# Nanobody variants against an ABM domain-containing protein

The target is an ABM domain-containing protein from Bacillaceae: MFVNQVIFEGAVDAQDKIINKVKHTMEELTDVAGLHSAECWNKDTKKSDTVAYAIVTKWDQKADFVAWISRESHVAEHRAMRKEKKDKDQAPVMTKTLLQYEEASFA

The starting nanobody, numbered sequentially along its chain, is: EVQLVESGGGLVQPGGSLTLSCAASGFISDSTVLAWYRQAPGKKRELVAFIFRDGGTRYMDSVKGRFTISRDNAKNSVYLQMNSLRAEDTAVYYCAAINDRTYIYSWGQGTLVTVSS

The predicted pose of the binder on its target:
Amino acid sequence: MFVNQVIFEGAVDAQDKIINKVKHTMEELTDVAGLHSAECWNKDTKKSDTVAYAIVTKWDQKADFVAWISRESHVAEHRAMRKEKKDKDQAPVMTKTLLQYEEASFA
Amino acid sequence: EVQLVESGGGLVQPGGSLTLSCAASGFISDSTVLAWYRQAPGKKRELVAFIFRDGGTRYMDSVKGRFTISRDNAKNSVYLQMNSLRAEDTAVYYCAAINDRTYIYSWGQGTLVTVSS
Repeated sequence: MFVNQVIFEGAVDAQDKIINKVKHTMEELTDVAGLHSAECWNKDTKKSDTVAYAIVTKWDQKADFVAWISRESHVAEHRAMRKEKKDKDQAPVMTKTLLQYEEASFA
Repeated sequence: EVQLVESGGGLVQPGGSLTLSCAASGFISDSTVLAWYRQAPGKKRELVAFIFRDGGTRYMDSVKGRFTISRDNAKNSVYLQMNSLRAEDTAVYYCAAINDRTYIYSWGQGTLVTVSS
């Protein structure tokens, strides 16, 4: 089992963009090969001026997760987002934190 | 940033074999997955195979048993051994580096493989 956690965080005035990104990501996680579960969580930021959401996905194998992120539609979307940031030379509207986990074993 | 240079493409008869090579340079880490994609005329680019730094592999169904991906971490190189080639394998083949922690993707220029009588 492999787990990927992505946290989207930003200022409350960017909340609509953050929620739309989260919704879009959850929609992409429909009928995905090797996906065991997908959960979306509202993260407590301890700050009234920020919002954060976590998407936690559990996969049969890391290779299933890598296959999902390697789809051409996902790659094209990521390439466009990177080009926009470089062209504008501006801080992003939201930040992503990525945490990855492998199944622990204590034999 | 990763730079990638493919080689080994060419013309080959159906049932033949060909080995593609890709030299990677720049920042390569434990999070760097090396991959081969292909794009046939008039079609979208598709993932063919990828390989983790530790040697774990994944293949698309149509190439399983015919293609083998391998990597040499000392040379920062990735290879695609293609056996039992078919006309539908005709495509431009692209080497790619995928950082699975940052979603940064790097691409080579591609090498043409033509399978024709």

Every gain, loss and neutral effect described here, like every structure, is a computational estimate rather than a measurement.

## CDR3 and CDR2 along the target's helices

Step 1. What does Y105F, in the binder's CDR3, do to the starting design?

Result: Predicted affinity is higher, and this variant becomes the incumbent, the best design so far. Tyr105 hydrogen-bonds to the backbone of target Ile69 and rests against target Val75 and His78. Phe105 gives up that bond and lies against target Ser70 and Val75, while binder Leu47 gains contact with Ser70. The hydroxyl appears dispensable, and a plain ring may settle more easily on this helical surface.

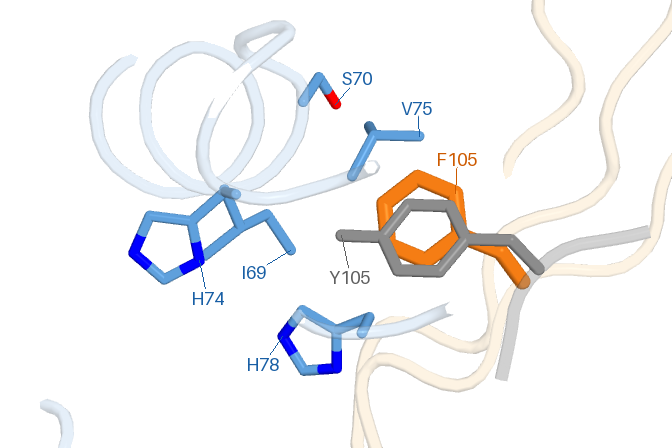
Y105F, with the old side chain in gray, the new one in orange, and target Ile69, Ser70, His74, Val75 and His78 in blue. Only one of the repeated predictions is pictured each time, with dashes for its possible hydrogen bonds; the description keeps to bonds found in a majority of the models.

Step 2. How do the CDR2 mutations F50M and R58F fare together?

Result: The pair is far inferior by the score. In the incumbent, binder Phe50 covers target Ala63, Val66 and Ala67, while binder Arg58 hydrogen-bonds to target Gln61, touches Ala63 and forms a salt bridge with Asp64. The variant cannot be placed reliably on the target, so its contacts are unknown. Losing the ring, the charge or both could be responsible.

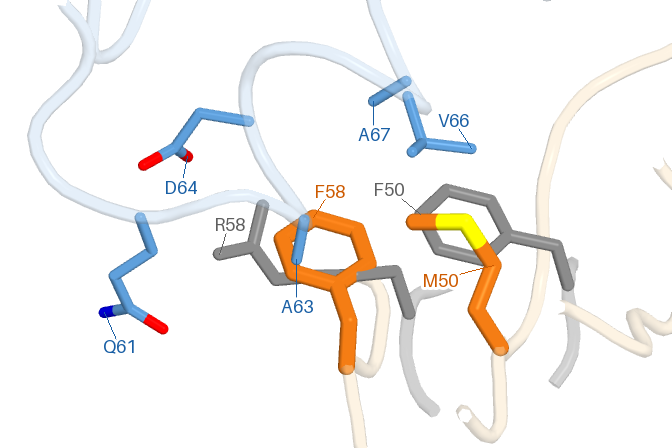
F50M and R58F beside target Gln61, Ala63, Asp64, Val66 and Ala67.

Step 3. What follows from enlarging a CDR3 ring with Y103W?

Result: The modelled interface deteriorates. The incumbent's Tyr103 hydrogen-bonds to target Asn4 and Gln100 and lies against Phe65, Ile69 and Leu98. Trp103 keeps those nonpolar neighbours and also leans on target Val66 and Gln100, but makes neither hydrogen bond. Binder Tyr37 and Phe105 also lose their packing against target Ser70. Extra bulk seems a poor exchange for polar bonding here.

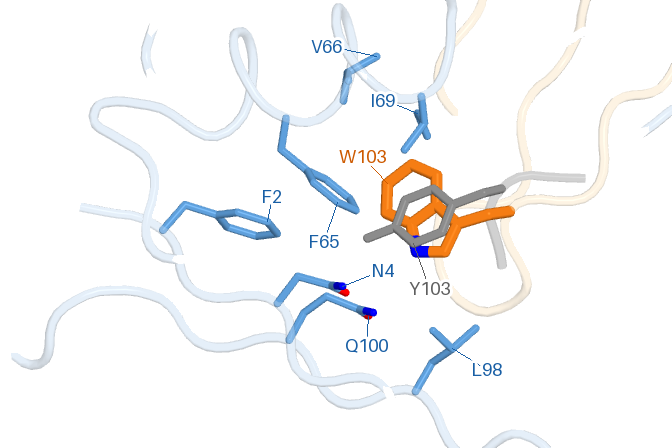
Y103W among target Asn4, Phe65, Val66, Ile69, Leu98 and Gln100.

Step 4. What is the effect of R58L alone, in CDR2?

Result: It is predicted to be deleterious. Leu58 touches target Ala63 and Ala67 but cannot reproduce the arginine's hydrogen bond to Gln61 or its salt bridge with Asp64. Binder Tyr37 also stops packing against target Ser70. The leucine's modest nonpolar contact apparently does not repay these losses.

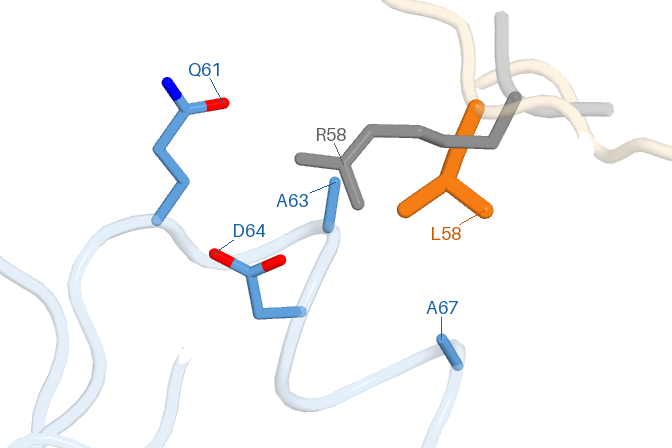
R58L with target Gln61, Ala63, Asp64 and Ala67.

Step 5. How does the incumbent respond to F50V combined with R58F?

Result: Predicted affinity is much lower. No dependable bound arrangement emerges to compare with the contacts of binder Phe50 and Arg58. Valine, like methionine, may be unable to replace a broad ring over target Ala63, Val66 and Ala67. However, both double mutants contain R58F, so neither isolates the role of position 50.

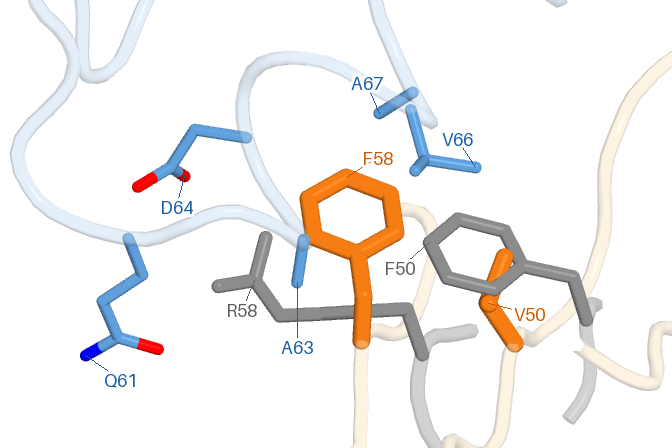
F50V and R58F near target Gln61, Ala63, Asp64, Val66 and Ala67.

Step 6. What happens when F52W exchanges one CDR2 aromatic residue for another?

Result: The modelled interface deteriorates sharply. Phe52 sits against target Lys62, Ala63 and Val66, whereas the tryptophan variant has no trustworthy placement. The larger ring may not fit against this helix, although there are no new contacts to confirm that. The incumbent still carries only Y105F.

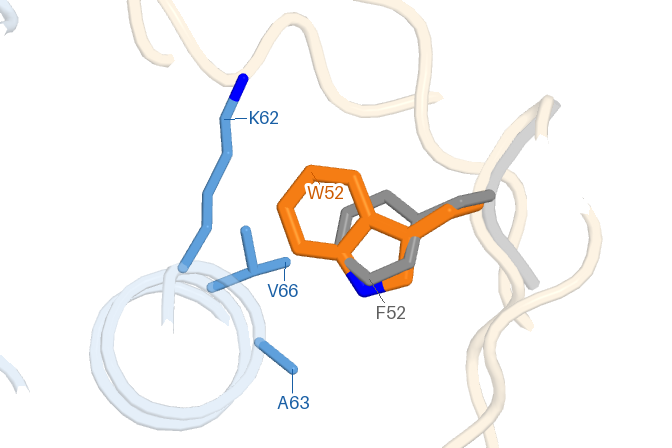
F52W next to target Lys62, Ala63 and Val66.

## The CDR3 loop beside the target's strand

Step 7. What does a negative charge in CDR3, introduced by Y103D, do?

Result: The variant is superior by the score, so Y103D joins Y105F in the incumbent. Tyr103's hydrogen bonds to target Asn4 and Gln100 disappear, as does its packing with Phe65 and Ile69. Asp103 instead forms a salt bridge with target Lys96 and hydrogen-bonds to His74 and His78, while still touching Leu98. A short carboxylate plausibly suits this cluster of a lysine and two histidines.

The change reaches other positions too. Binder Phe105 gains contact with both target histidines, and binder Val33 with target Val66. In exchange, binder Tyr37 and Phe105 lose packing against target Ser70, and binder Arg58 loses its hydrogen bond to target Gln61.

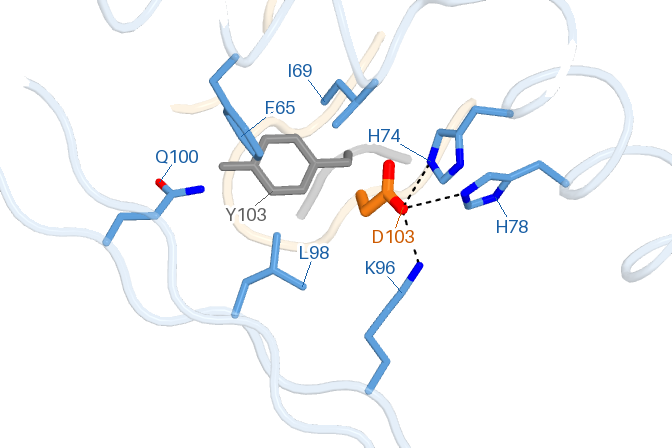
Y103D among target Phe65, Ile69, His74, His78, Lys96, Leu98 and Gln100.

Step 8. How does T102P, one residue earlier in the loop, compare?

Result: It is predicted to be strongly deleterious. Thr102 only grazes target Lys96 and Leu98, and the proline variant yields no reliable complex. Such light contacts do not explain so large a loss. Proline restricts the backbone and removes an amide hydrogen, so it may disturb the loop shape that positions binder Asp103.

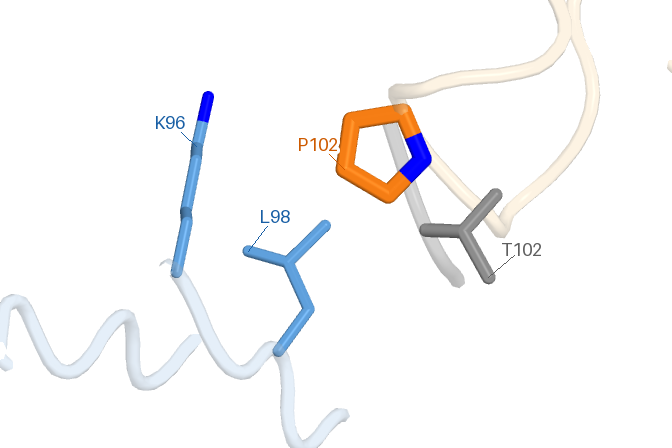
T102P beside target Lys96 and Leu98.

Step 9. What comes of placing an aromatic ring in CDR3 with R101F?

Result: This variant is far inferior to the incumbent by the score. Arg101 makes only glancing contact with target Leu98 and Gln100, and with Phe101 the binder's position is uncertain. The contacts offer no clear cause, though a rigid, nonpolar ring may be harder to accommodate than a flexible, polar chain.

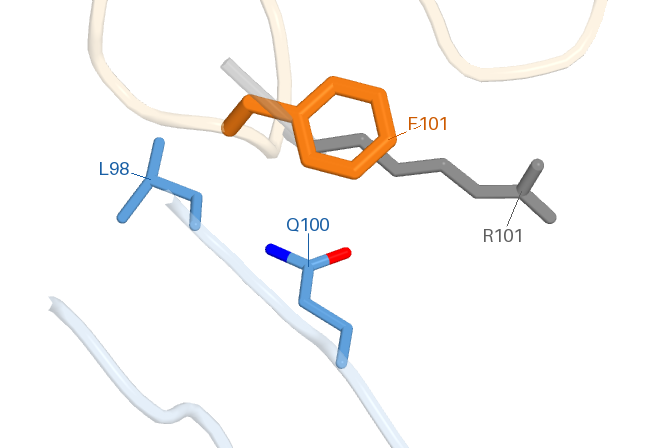
R101F near target Leu98 and Gln100.

Step 10. And what of a small polar residue at the same position, R101S?

Result: The mutation is predicted to be neutral and is not carried forward. Ser101 replaces the arginine's light contacts with a hydrogen bond to target Gln100, while binder Asp103 loses its packing against target Lys96. These changes may offset each other. Neither the length nor the charge of arginine seems to be required.

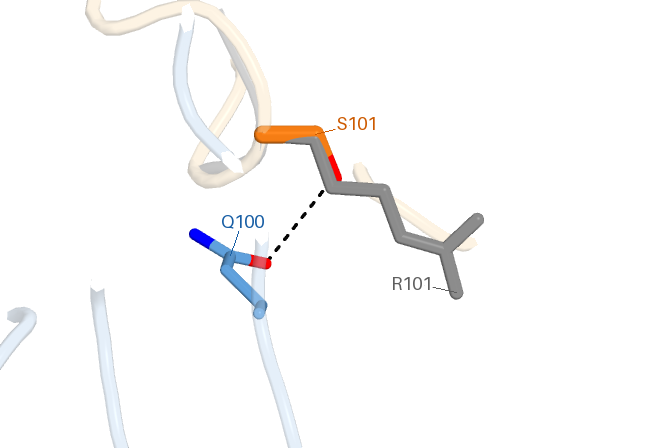
R101S with target Gln100.

## The two loops across helices and strand

Step 11. What is the joint effect of F52Q in CDR2 and D103Y in CDR3?

Result: Predicted affinity is far lower. Gln52 merely brushes target Lys62, Ala63 and Val66, where phenylalanine packs. Tyr103 hydrogen-bonds to target Asn4 and lies against Phe65, Ile69 and Leu98, but lacks the aspartate's bonds to His74, His78 and Lys96. Undoing step 7 probably accounts for some of the drop, and thinner packing at binder position 52 may add to it.

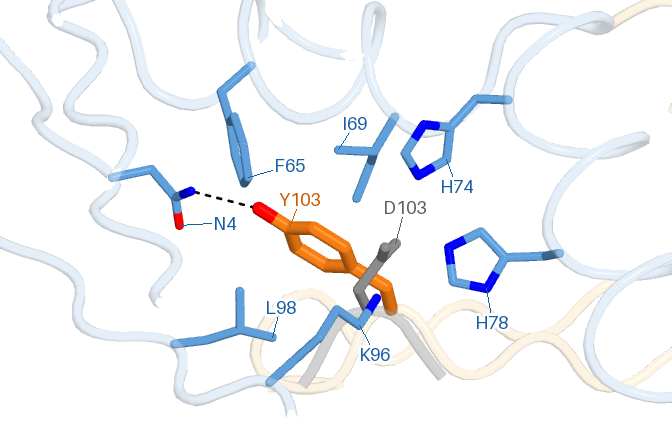
D103Y among target Asn4, Phe65, Ile69, His74, His78, Lys96 and Leu98.

Step 12. How does tryptophan fare in CDR3 as R101W?

Result: The modelled interface deteriorates greatly. Trp101 rests on target Gln100, which arginine only skims, but binder Asp100 loses packing against target Lys62 and binder Asp103 against target Lys96. Taken with the phenylalanine and serine results, this suggests that a bulky ring at position 101 unsettles its neighbours in the loop.

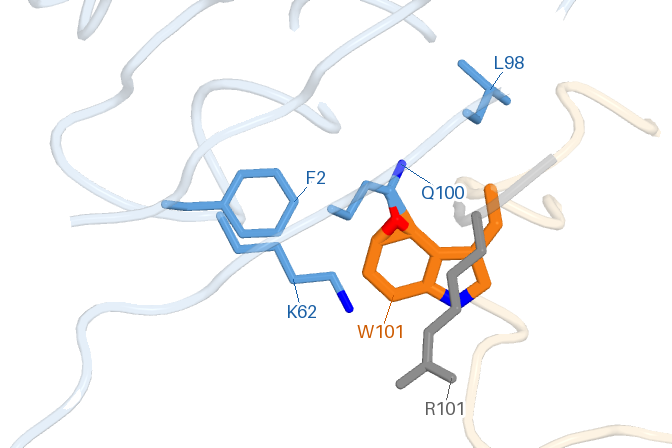
R101W with target Phe2, Lys62, Leu98 and Gln100.

Step 13. What do the adjacent CDR3 mutations D103Y and I104V do together?

Result: The combination is predicted to be deleterious. Tyr103 meets target Phe65, Ile69 and Leu98 and hydrogen-bonds to Gln100, in place of the aspartate's polar network. Binder Phe105 shifts from target His74 and His78 toward Ser70, and binder Val33 leaves target Val66. Neither residue at binder position 104 holds a steady contact, so suspicion falls on D103Y.

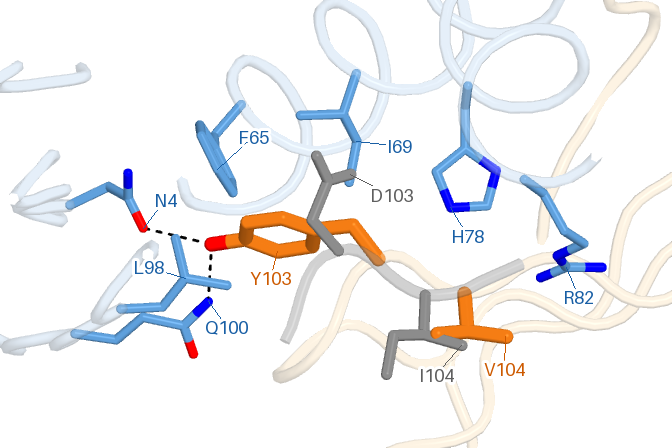
D103Y and I104V near target Phe65, Ile69, His78, Arg82, Leu98 and Gln100.

Step 14. What does I104V do by itself?

Result: Predicted affinity is essentially unchanged, and the incumbent keeps Ile104. Neither isoleucine nor valine engages the target consistently, so trimming one carbon seems to matter little. This supports attributing the loss in step 13 to D103Y.

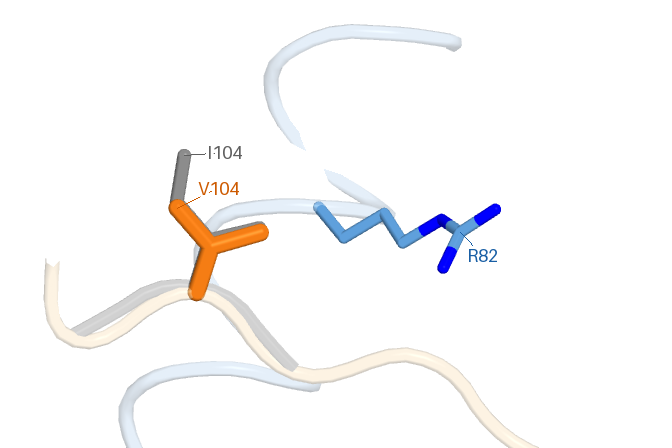
I104V with target Arg82.

Step 15. What happens when F105L makes this CDR3 side chain aliphatic?

Result: The variant is inferior by the score. Phe105 spans target His74, Val75 and His78, and of these Leu105 retains only Val75. A new backbone hydrogen bond to target Arg82 and added packing of binder Arg58 against target Asp64 do not make up the difference. A flat ring probably covers the histidines better than a branched chain does.

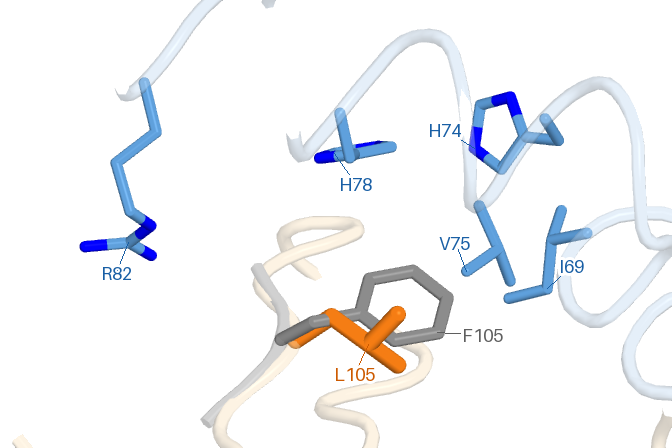
F105L among target Ile69, His74, Val75, His78 and Arg82.

Step 16. How does the design fare with R58Y in CDR2 and D103Y in CDR3?

Result: Predicted affinity is lower. Tyr58 rests on target Ala67, giving up the arginine's contact with Ala63 and salt bridge with Asp64. Tyr103 again trades polar bonds for packing with target Phe65, Ile69 and Leu98. Binder Val33, Tyr37 and Phe105 lose contact with target Val66, Val75 and His74, respectively. Because D103Y is already expected to be costly, the effect of R58Y remains unclear.

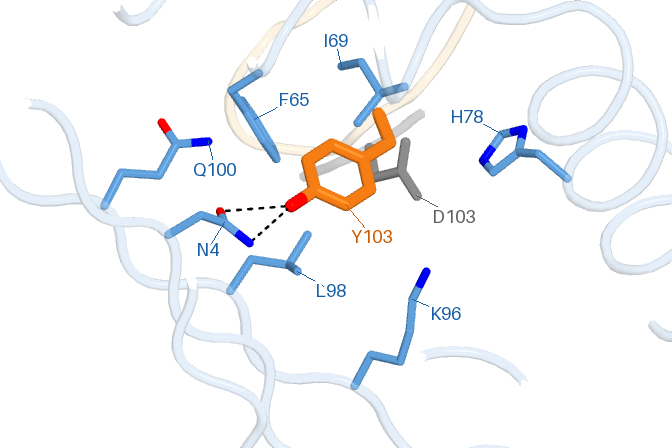
D103Y beside target Phe65, Ile69, His78, Lys96 and Leu98.

Step 17. What follows when R58Y is paired with the CDR3 mutation D100Y?

Result: The modelled interface improves, and both mutations enter the incumbent. Tyr58 again exchanges target Ala63 and Asp64 for Ala67. Tyr100 replaces the aspartate's salt bridge to target Lys62 with a hydrogen bond, while keeping the packing against that lysine and the backbone hydrogen bond to target Gln100. It also adds packing against target Val66 and Gln100. Broader aromatic contact may outweigh the two lost salt bridges, but neither mutation is tested alone, so the credit belongs to the pair.

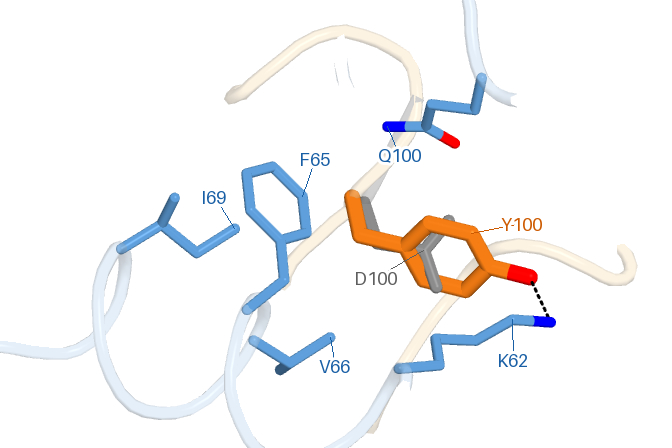
D100Y among target Lys62, Phe65, Val66, Ile69 and Gln100.

## The whole interface

The best design overall carries R58Y, D100Y, Y103D and Y105F. It is far superior to the start by the score, and its interface is predicted with confidence.

Its sequence is: EVQLVESGGGLVQPGGSLTLSCAASGFISDSTVLAWYRQAPGKKRELVAFIFRDGGTYYMDSVKGRFTISRDNAKNSVYLQMNSLRAEDTAVYYCAAINYRTDIFSWGQGTLVTVSS

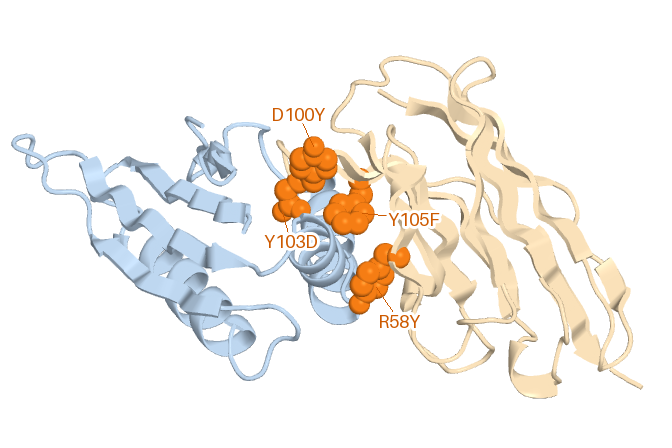
The final complex, with the target in pale blue, the binder in pale orange and the side chains that differ from the start as orange spheres.

Over the target's helical stretch from Lys62 to Ala67, the predictions favor aromatic cover from binder Phe50, Phe52 and the pair Tyr58 and Tyr100, supported by Val33. Phenylalanine is preferred to tryptophan at position 52, while the case for Phe50 rests on its contacts and on double mutants. Binder framework residues Tyr37, Lys44, Leu47 and Trp107 extend the interface over target Ser70, Glu72 and Val75.

Around target His74, His78 and Lys96, the predictions favor a short acidic side chain at binder position 103, with a plain phenyl ring at 105 lying across the histidines and target Val75. Binder position 101 tolerates arginine or serine, and 104 isoleucine or valine.

The binder changes that the predictions disfavor are large rings at 101 or 103, proline at 102, leucine at 58 or 105, and the tested combinations that remove Phe50 or Phe52.